# Substitutions in a minibinder against a bacterial HD/PDEase domain-containing protein

The target is a bacterial HD/PDEase domain-containing protein.

Target sequence: MLSERFTTALTYATQLHAKQVRKGSGVPYVAHLLGVASIALEYGANEDEAIAALLHDAIEDQGGVATREEIRRRFGDNVTAIVDGCTDADTTPKPPWLQRKEAYIAHIRTASPSVLLVSLADKLYNAQSILKDYRVLGESLWERFHGGKEGTLWYYRALVDAFRKTGTTIIIDELERVVAQIEVLTSK

Starting binder sequence: QLTPREQEAQRLAALIRRTAAFYEQLKASGTASPEQIAAARRLLRRLLLKYFMVTGNFDSDYDFYEEDEENVDKTVAEDEAELARLQQ

A model of the two together, with the target as the first chain:
Amino acid sequence: MLSERFTTALTYATQLHAKQVRKGSGVPYVAHLLGVASIALEYGANEDEAIAALLHDAIEDQGGVATREEIRRRFGDNVTAIVDGCTDADTTPKPPWLQRKEAYIAHIRTASPSVLLVSLADKLYNAQSILKDYRVLGESLWERFHGGKEGTLWYYRALVDAFRKTGTTIIIDELERVVAQIEVLTSK
Amino acid sequence: QLTPREQEAQRLAALIRRTAAFYEQLKASGTASPEQIAAARRLLRRLLLKYFMVTGNFDSDYDFYEEDEENVDKTVAEDEAELARLQQ
């Protein structure tokens, strides 16, 4: 099931993101990583996929090439490949929002099953967070999203459609269910 | 009994509603300066970021964080005072 490798990954992810609590009393970023790993495990992740879920933002957020090599040294090539497949952008400045989202959607079509599972877990976590905060903030929520209401709704529906083209799994069903709830709440 | 984090989330949510209402009022007035509108929008966006931090919303679709990160250490009381100054 899960081994000492997973315990090592948990410690490493916690250390990497230790200062990613954005000052003040905010929820630690590792809570997101734990949430994504928990979803991935619930939907059948193996150990490499669970480790990759904990580390899925590590290359993008924390050090690029050096971090990739440390992940490879600690956890092997397969974990590294999954994390690479989840890495959206590592350039500065980032490409325009729409261009980045279209590229990510296109990537889904050729992603490995492991990358799909971890990516689905991440997007499900994010969709659930949008739903949670929309219930409190209403339409004000969209002011912080670069794509706004229309762009964000388009993006999540496009994600569901792209994932559906890769196959039929229970986690895809769950993502669509949450996205549909967001669409219903926001149509009023 | 609310935890300190839950209390902060409630104060932020209330301040977001007030700031959003003011921002919409400025846009609808036709007489507010671009500077006033931009300042209200910046405050609203900072409050939203702080709210997401307090509730654990880590969606990677947030736009550029760097300018807002410099001010996220402000207290809710300081943000309330900023809204009051903008409403003068």

All structures and effects on binding described here are computed predictions, not measurements.

## 1. Y51I

Y51I, in binder helix 2, makes the modelled interaction much weaker than in the starting design. Tyr51 rests against target Val136 and Leu137, whereas the Ile51 variant cannot be placed reliably on the target. A shorter, branched side chain probably cannot cover this hydrophobic patch as the ring does, and Tyr51 stays.

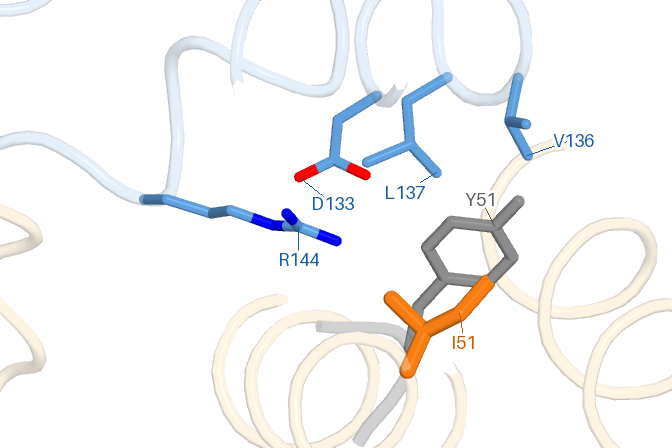
Y51I near target Asp133, Val136, Leu137 and Arg144, with the old side chain gray, the new one orange and target residues blue. These views use one predicted model apiece and draw its polar contacts as dashes; only those that persist from model to model count as bonds in the text.

## 2. D68M

The binder loop substitution D68M is predicted to be very harmful. Asp68 forms a salt bridge with target Arg144; with methionine, the binder's position becomes uncertain. Either the lost charge or a hydrophobic side chain in an acidic loop could be responsible. The starting design is retained.

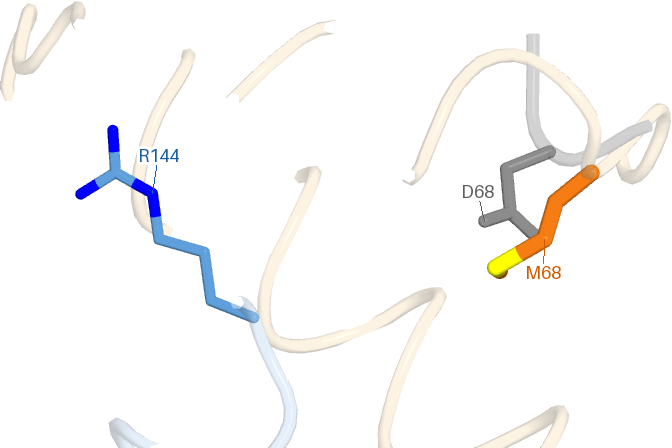
D68M beside target Arg144.

## 3. E8D

With E8D in helix 1, the variant ranks about level with the starting design and is not adopted. Glu8 only grazes target Ser25, and the shorter Asp8 has no consistent partner. This peripheral contact seems to matter little.

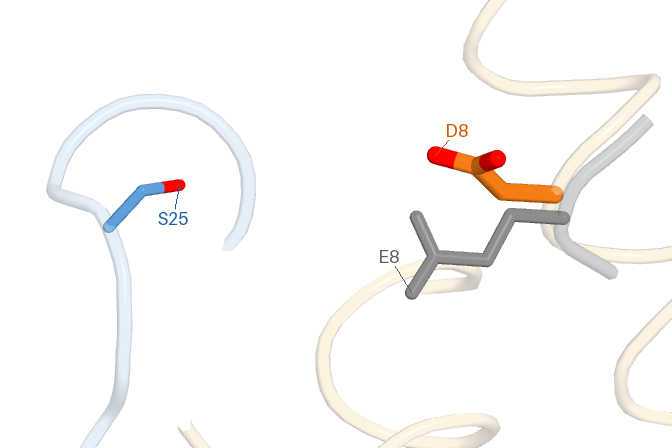
E8D with target Ser25.

## 4. F52A

The modelled interaction gets stronger with F52A in helix 2, making this the best design so far. Phe52 lies against target Asp133, Leu137, Leu141 and Arg144, while Ala52 makes no lasting contact. Elsewhere, binder Ser60 gains a hydrogen bond to target Asp122, and binder Tyr62 meets target Arg144. That arginine is no longer close to the like charge of binder Arg45, and also loses its salt bridge with binder Asp68, which appears dispensable here. Removing the ring may let the loop settle more favorably.

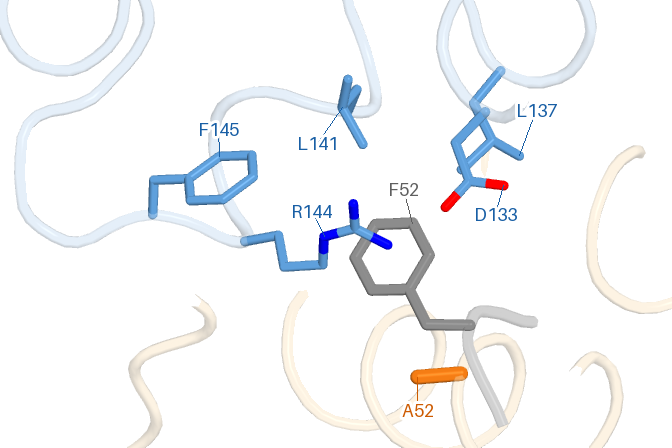
F52A among target Asp133, Leu137, Leu141, Arg144 and Phe145.

## 5. R45Y

Added to F52A, the helix 2 substitution R45Y ranks far lower and is dropped. Arg45 hydrogen-bonds to the backbone of target Glu143, and no dependable binding arrangement emerges with tyrosine. A stiff ring probably cannot reproduce the reach and geometry of arginine's flexible donor.

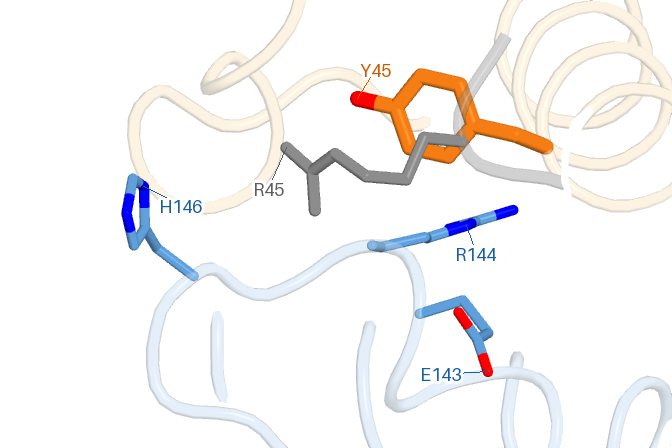
R45Y near target Glu143, Arg144 and His146.

## 6. D61I

D61I, in the loop, is predicted to be strongly harmful. Asp61 forms salt bridges with target Lys101 and Lys123 and hydrogen bonds with target Asn126 and Tyr156. Isoleucine can supply none of these, which likely explains why the variant has no well-defined placement. Asp61 is kept.

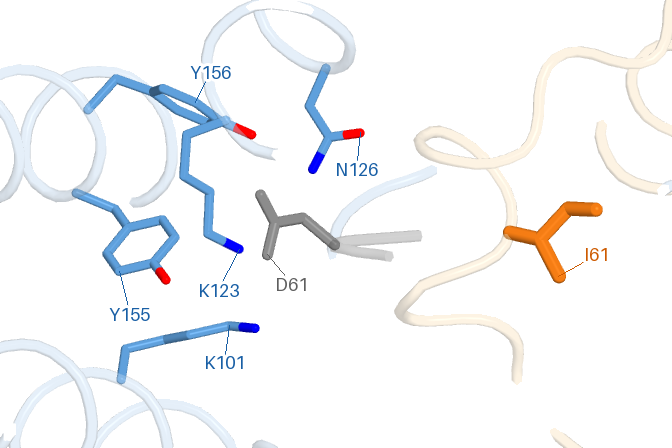
D61I laid onto the earlier design's pose, with target Lys101, Lys123, Asn126 and Tyr156.

## 7. S60Y

The modelled interaction becomes far weaker with the loop substitution S60Y, which is set aside. Ser60 hydrogen-bonds to target Asp122 and Asn126, but Tyr60 only brushes them. Binder Asp61 also loses its bond to target Asn126, and binder Asp63 its salt bridge with target Arg100. The ring appears too bulky to put a hydroxyl in the same place without disturbing its neighbors.

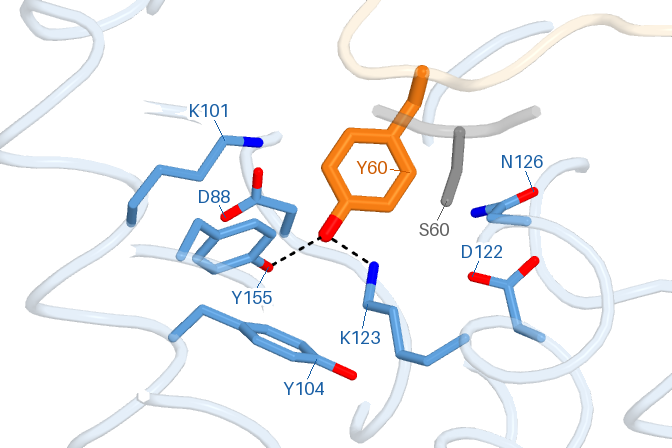
S60Y with target residues including Asp122, Lys123 and Asn126.

## 8. S60E

S60E ranks lower than the best design so far, so serine stays. Glu60 gives up serine's hydrogen bonds and brings a negative charge near target Asp122. It gains a salt bridge with target Lys123, but binder Asp61 loses its own links to target Lys123 and Asn126. Repulsion and competition for the lysine plausibly outweigh the new pairing.

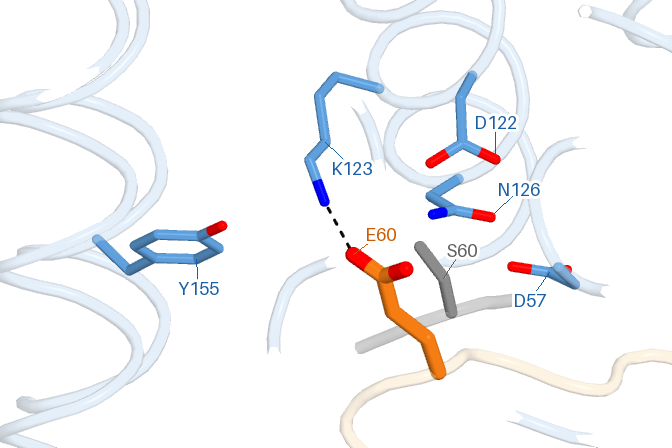
S60E near target Asp57, Asp122, Lys123 and Asn126.

## 9. M53L

In helix 2, M53L is predicted to be harmful and is not carried forward. Methionine and leucine both form a backbone-to-backbone hydrogen bond with target Val27, and Leu53 additionally touches target Arg22. These contacts do not explain the decline.

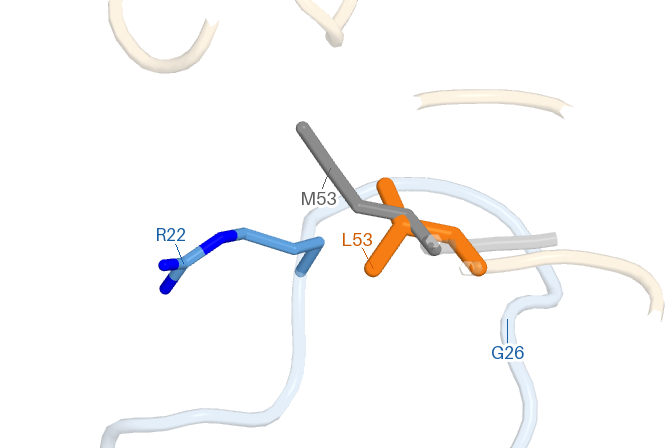
M53L beside target Arg22 and Gly26.

## 10. A20H

A20H, in helix 1, is predicted to be helpful and joins F52A in the best design so far. Ala20 scarcely reaches target Ser140, whereas His20 hydrogen-bonds to it and lies against target Glu139, Ser140 and Glu143. A larger polar side chain seems to suit this surface. Binder Tyr62 also gains a hydrogen bond to target Arg144, although salt bridges from binder Arg41 to target Glu143 and from binder Asp63 to target Arg100 disappear.

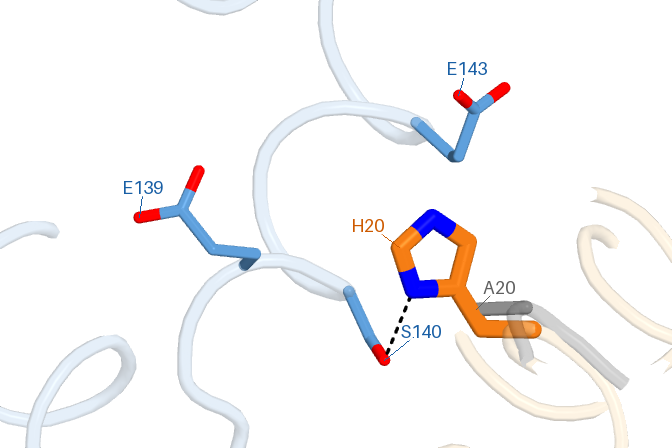
A20H with target Glu139, Ser140 and Glu143.

## 11. D61W

On the A20H+F52A background, the loop substitution D61W weakens the modelled interaction and is rejected. Trp61 finds no stable partner to replace aspartate's bonds with target Lys101, Lys123, Asn126 and Tyr156. Neighboring binder Tyr62 also loses hydrogen bonds to target Asp133 and Arg144. A large neutral ring is probably a poor match for this positively charged site.

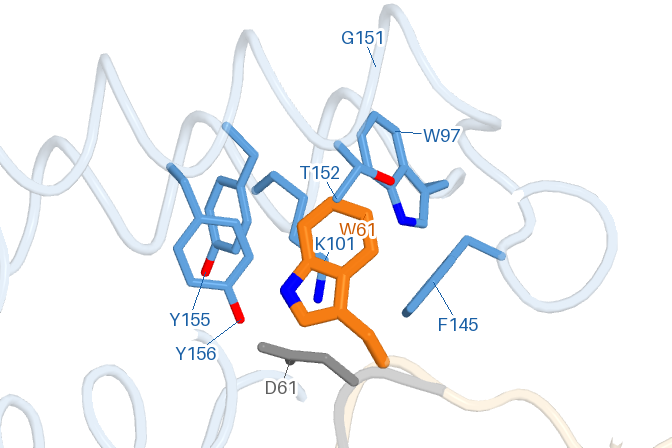
D61W near target Trp97, Lys101, Phe145 and Tyr156.

## 12. D59N

The loop substitution D59N is predicted to be harmless, but offers no clear gain and is not kept. Asp59 sits against target Asn126, and Asn59 adds hydrogen bonds to that residue's side chain and backbone. Meanwhile, binder Asn57 loses its close packing with target Asp133. The charge at position 59 seems unnecessary, and extra hydrogen bonds need not raise a design's rank.

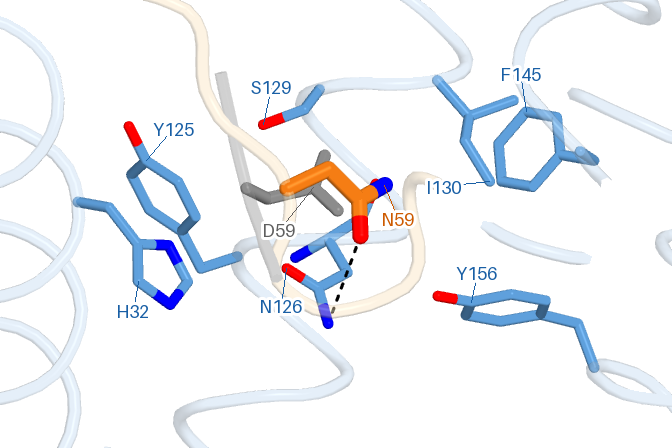
D59N among target His32, Tyr125, Asn126 and Ser129.

## 13. Y65E

With Y65E in the loop, the variant ranks higher and becomes the best design so far. Glu65 preserves tyrosine's hydrogen bond to target His146 and also nestles against that residue. Binder Asp63 gains a hydrogen bond to target Trp97 and recovers its salt bridge with target Arg100, while the backbone of binder Ser60 bonds to target Asn126. Binder Tyr62 loses contacts with target Asp133 and Phe145 and its hydrogen bond to target Arg144. The benefit may therefore come partly from a wider adjustment of the loop.

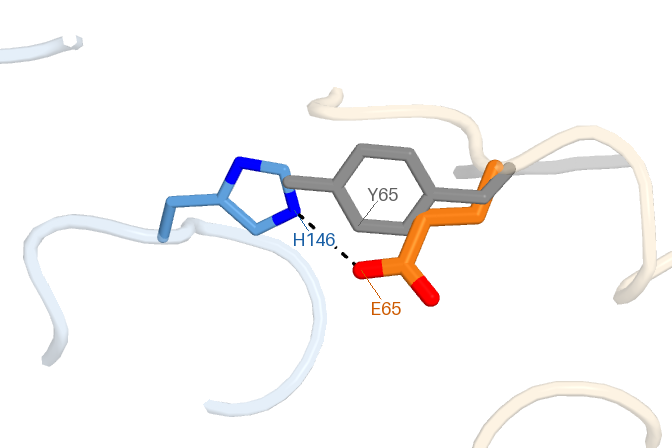
Y65E beside target His146.

## 14. S60A

Relative to A20H+F52A+Y65E, the modelled interaction gets weaker with S60A. Ser60 touches target His32 and hydrogen-bonds to target Asp122 and Asn126, while Ala60 makes only glancing contact with target His32, Asp57 and Asn126. Small size alone appears insufficient at this loop position, pointing to a role for the hydroxyl. Serine is retained.

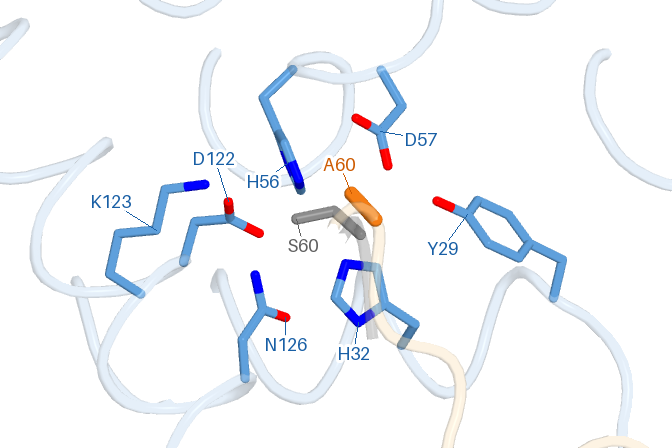
S60A with target His32, Asp57, Asp122 and Asn126.

## 15. D61H

D61H ranks far below the best design so far and is discarded. His61 still hydrogen-bonds to target Asn126 and leans on target Ile130 and Phe145, but lacks aspartate's links to target Lys101, Lys123 and Tyr156. Further along the loop, binder Asp63 loses its bonds to target Trp97 and Arg100. Together with the isoleucine and tryptophan variants, this suggests that the site needs a compact negative group.

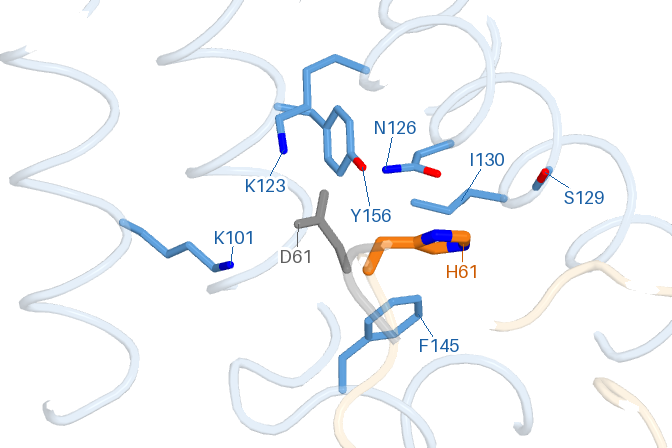
D61H near target Lys101, Lys123, Asn126, Ile130 and Phe145.

## 16. S60H

S60H is predicted to be harmful, and the loop keeps its serine. Binder His60 hydrogen-bonds to target Asp57 and contacts target Glu60, in place of serine's bonds to target Asp122 and Asn126. The new partners apparently do not compensate. All the replacements tried here fit a preference for a side chain that is both small and able to hydrogen-bond.

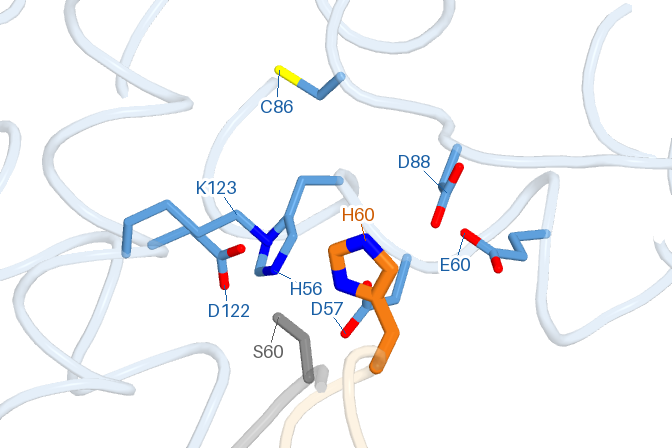
S60H among target His56, Asp57, Glu60 and Asp122.

## 17. R17L

The modelled interaction is essentially unchanged by R17L in helix 1, so the substitution is not taken up. Arg17 hydrogen-bonds to the backbone of target Val136, whereas Leu17 rests on target Leu137. A hydrophobic contact may roughly offset the lost polar one.

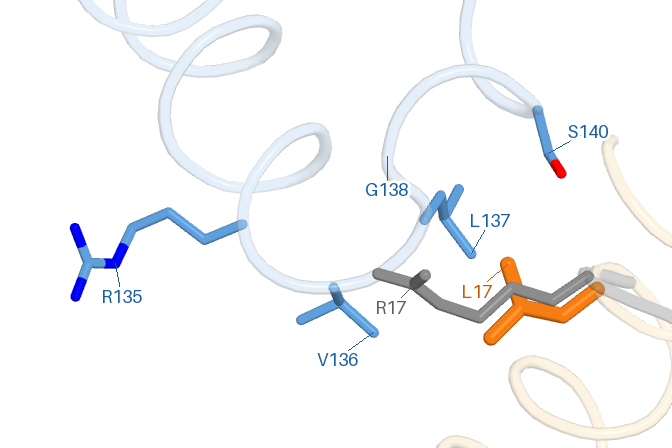
R17L near target Arg135, Val136 and Leu137.

## 18. N57A

N57A, in the loop, ranks about the same as the best design so far and is left out. Asn57 hydrogen-bonds to target Ser129 and Asp133 and lies against target Lys132. Ala57 only skims target Lys132, Asp133 and Arg144. The contacts do not reveal why this loss is tolerated.

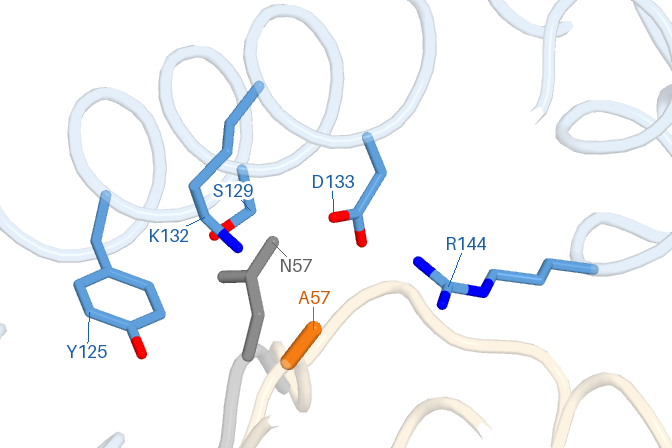
N57A with target Ser129, Lys132, Asp133 and Arg144.

## Final design

The best design overall is A20H+F52A+Y65E. It ranks far higher than the starting design, and its interface is predicted with confidence.

Final binder sequence: QLTPREQEAQRLAALIRRTHAFYEQLKASGTASPEQIAAARRLLRRLLLKYAMVTGNFDSDYDFEEEDEENVDKTVAEDEAELARLQQ

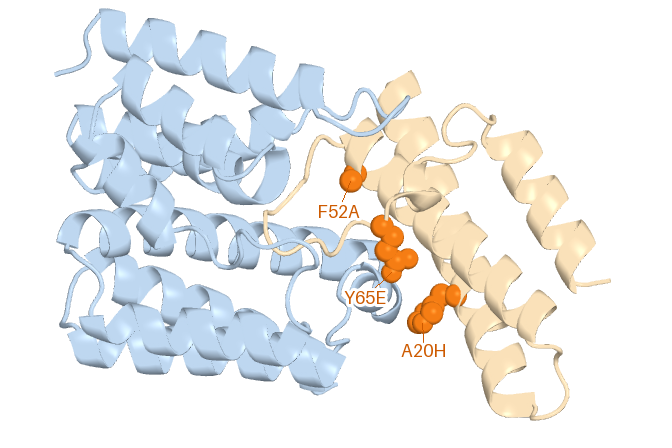
The whole final complex, with the target pale blue, the binder pale orange and the side chains changed by A20H+F52A+Y65E as orange spheres.

## What the target wants from a binder

The predictions favor a binder loop anchored by Ser60 and Asp61. Position 60 is best served by a small hydroxyl side chain that reaches target Asp122 and Asn126, and position 61 by a carboxylate that pairs with target Lys101 and Lys123. At binder position 65, glutamate is preferred to tyrosine beside target His146.

On the binder helices, they favor tyrosine at 51 over target Val136 and Leu137, arginine at 45 directed at the backbone of target Glu143, and histidine at 20 against target Ser140. Alanine outranks phenylalanine at 52, even though the ring touches more of the target. Binder positions 8, 17, 57 and 59 each tolerate the substitution tried.

The predictions argue against bulky, acidic or nonpolar residues at binder position 60, loss of the negative charge at 61, and the substitutions R45Y, Y51I and M53L. D68M is also strongly disfavored, though it is tested only with Phe52 present. New contacts are not expected to help when they come at the expense of the polar network around binder Ser60 and Asp61.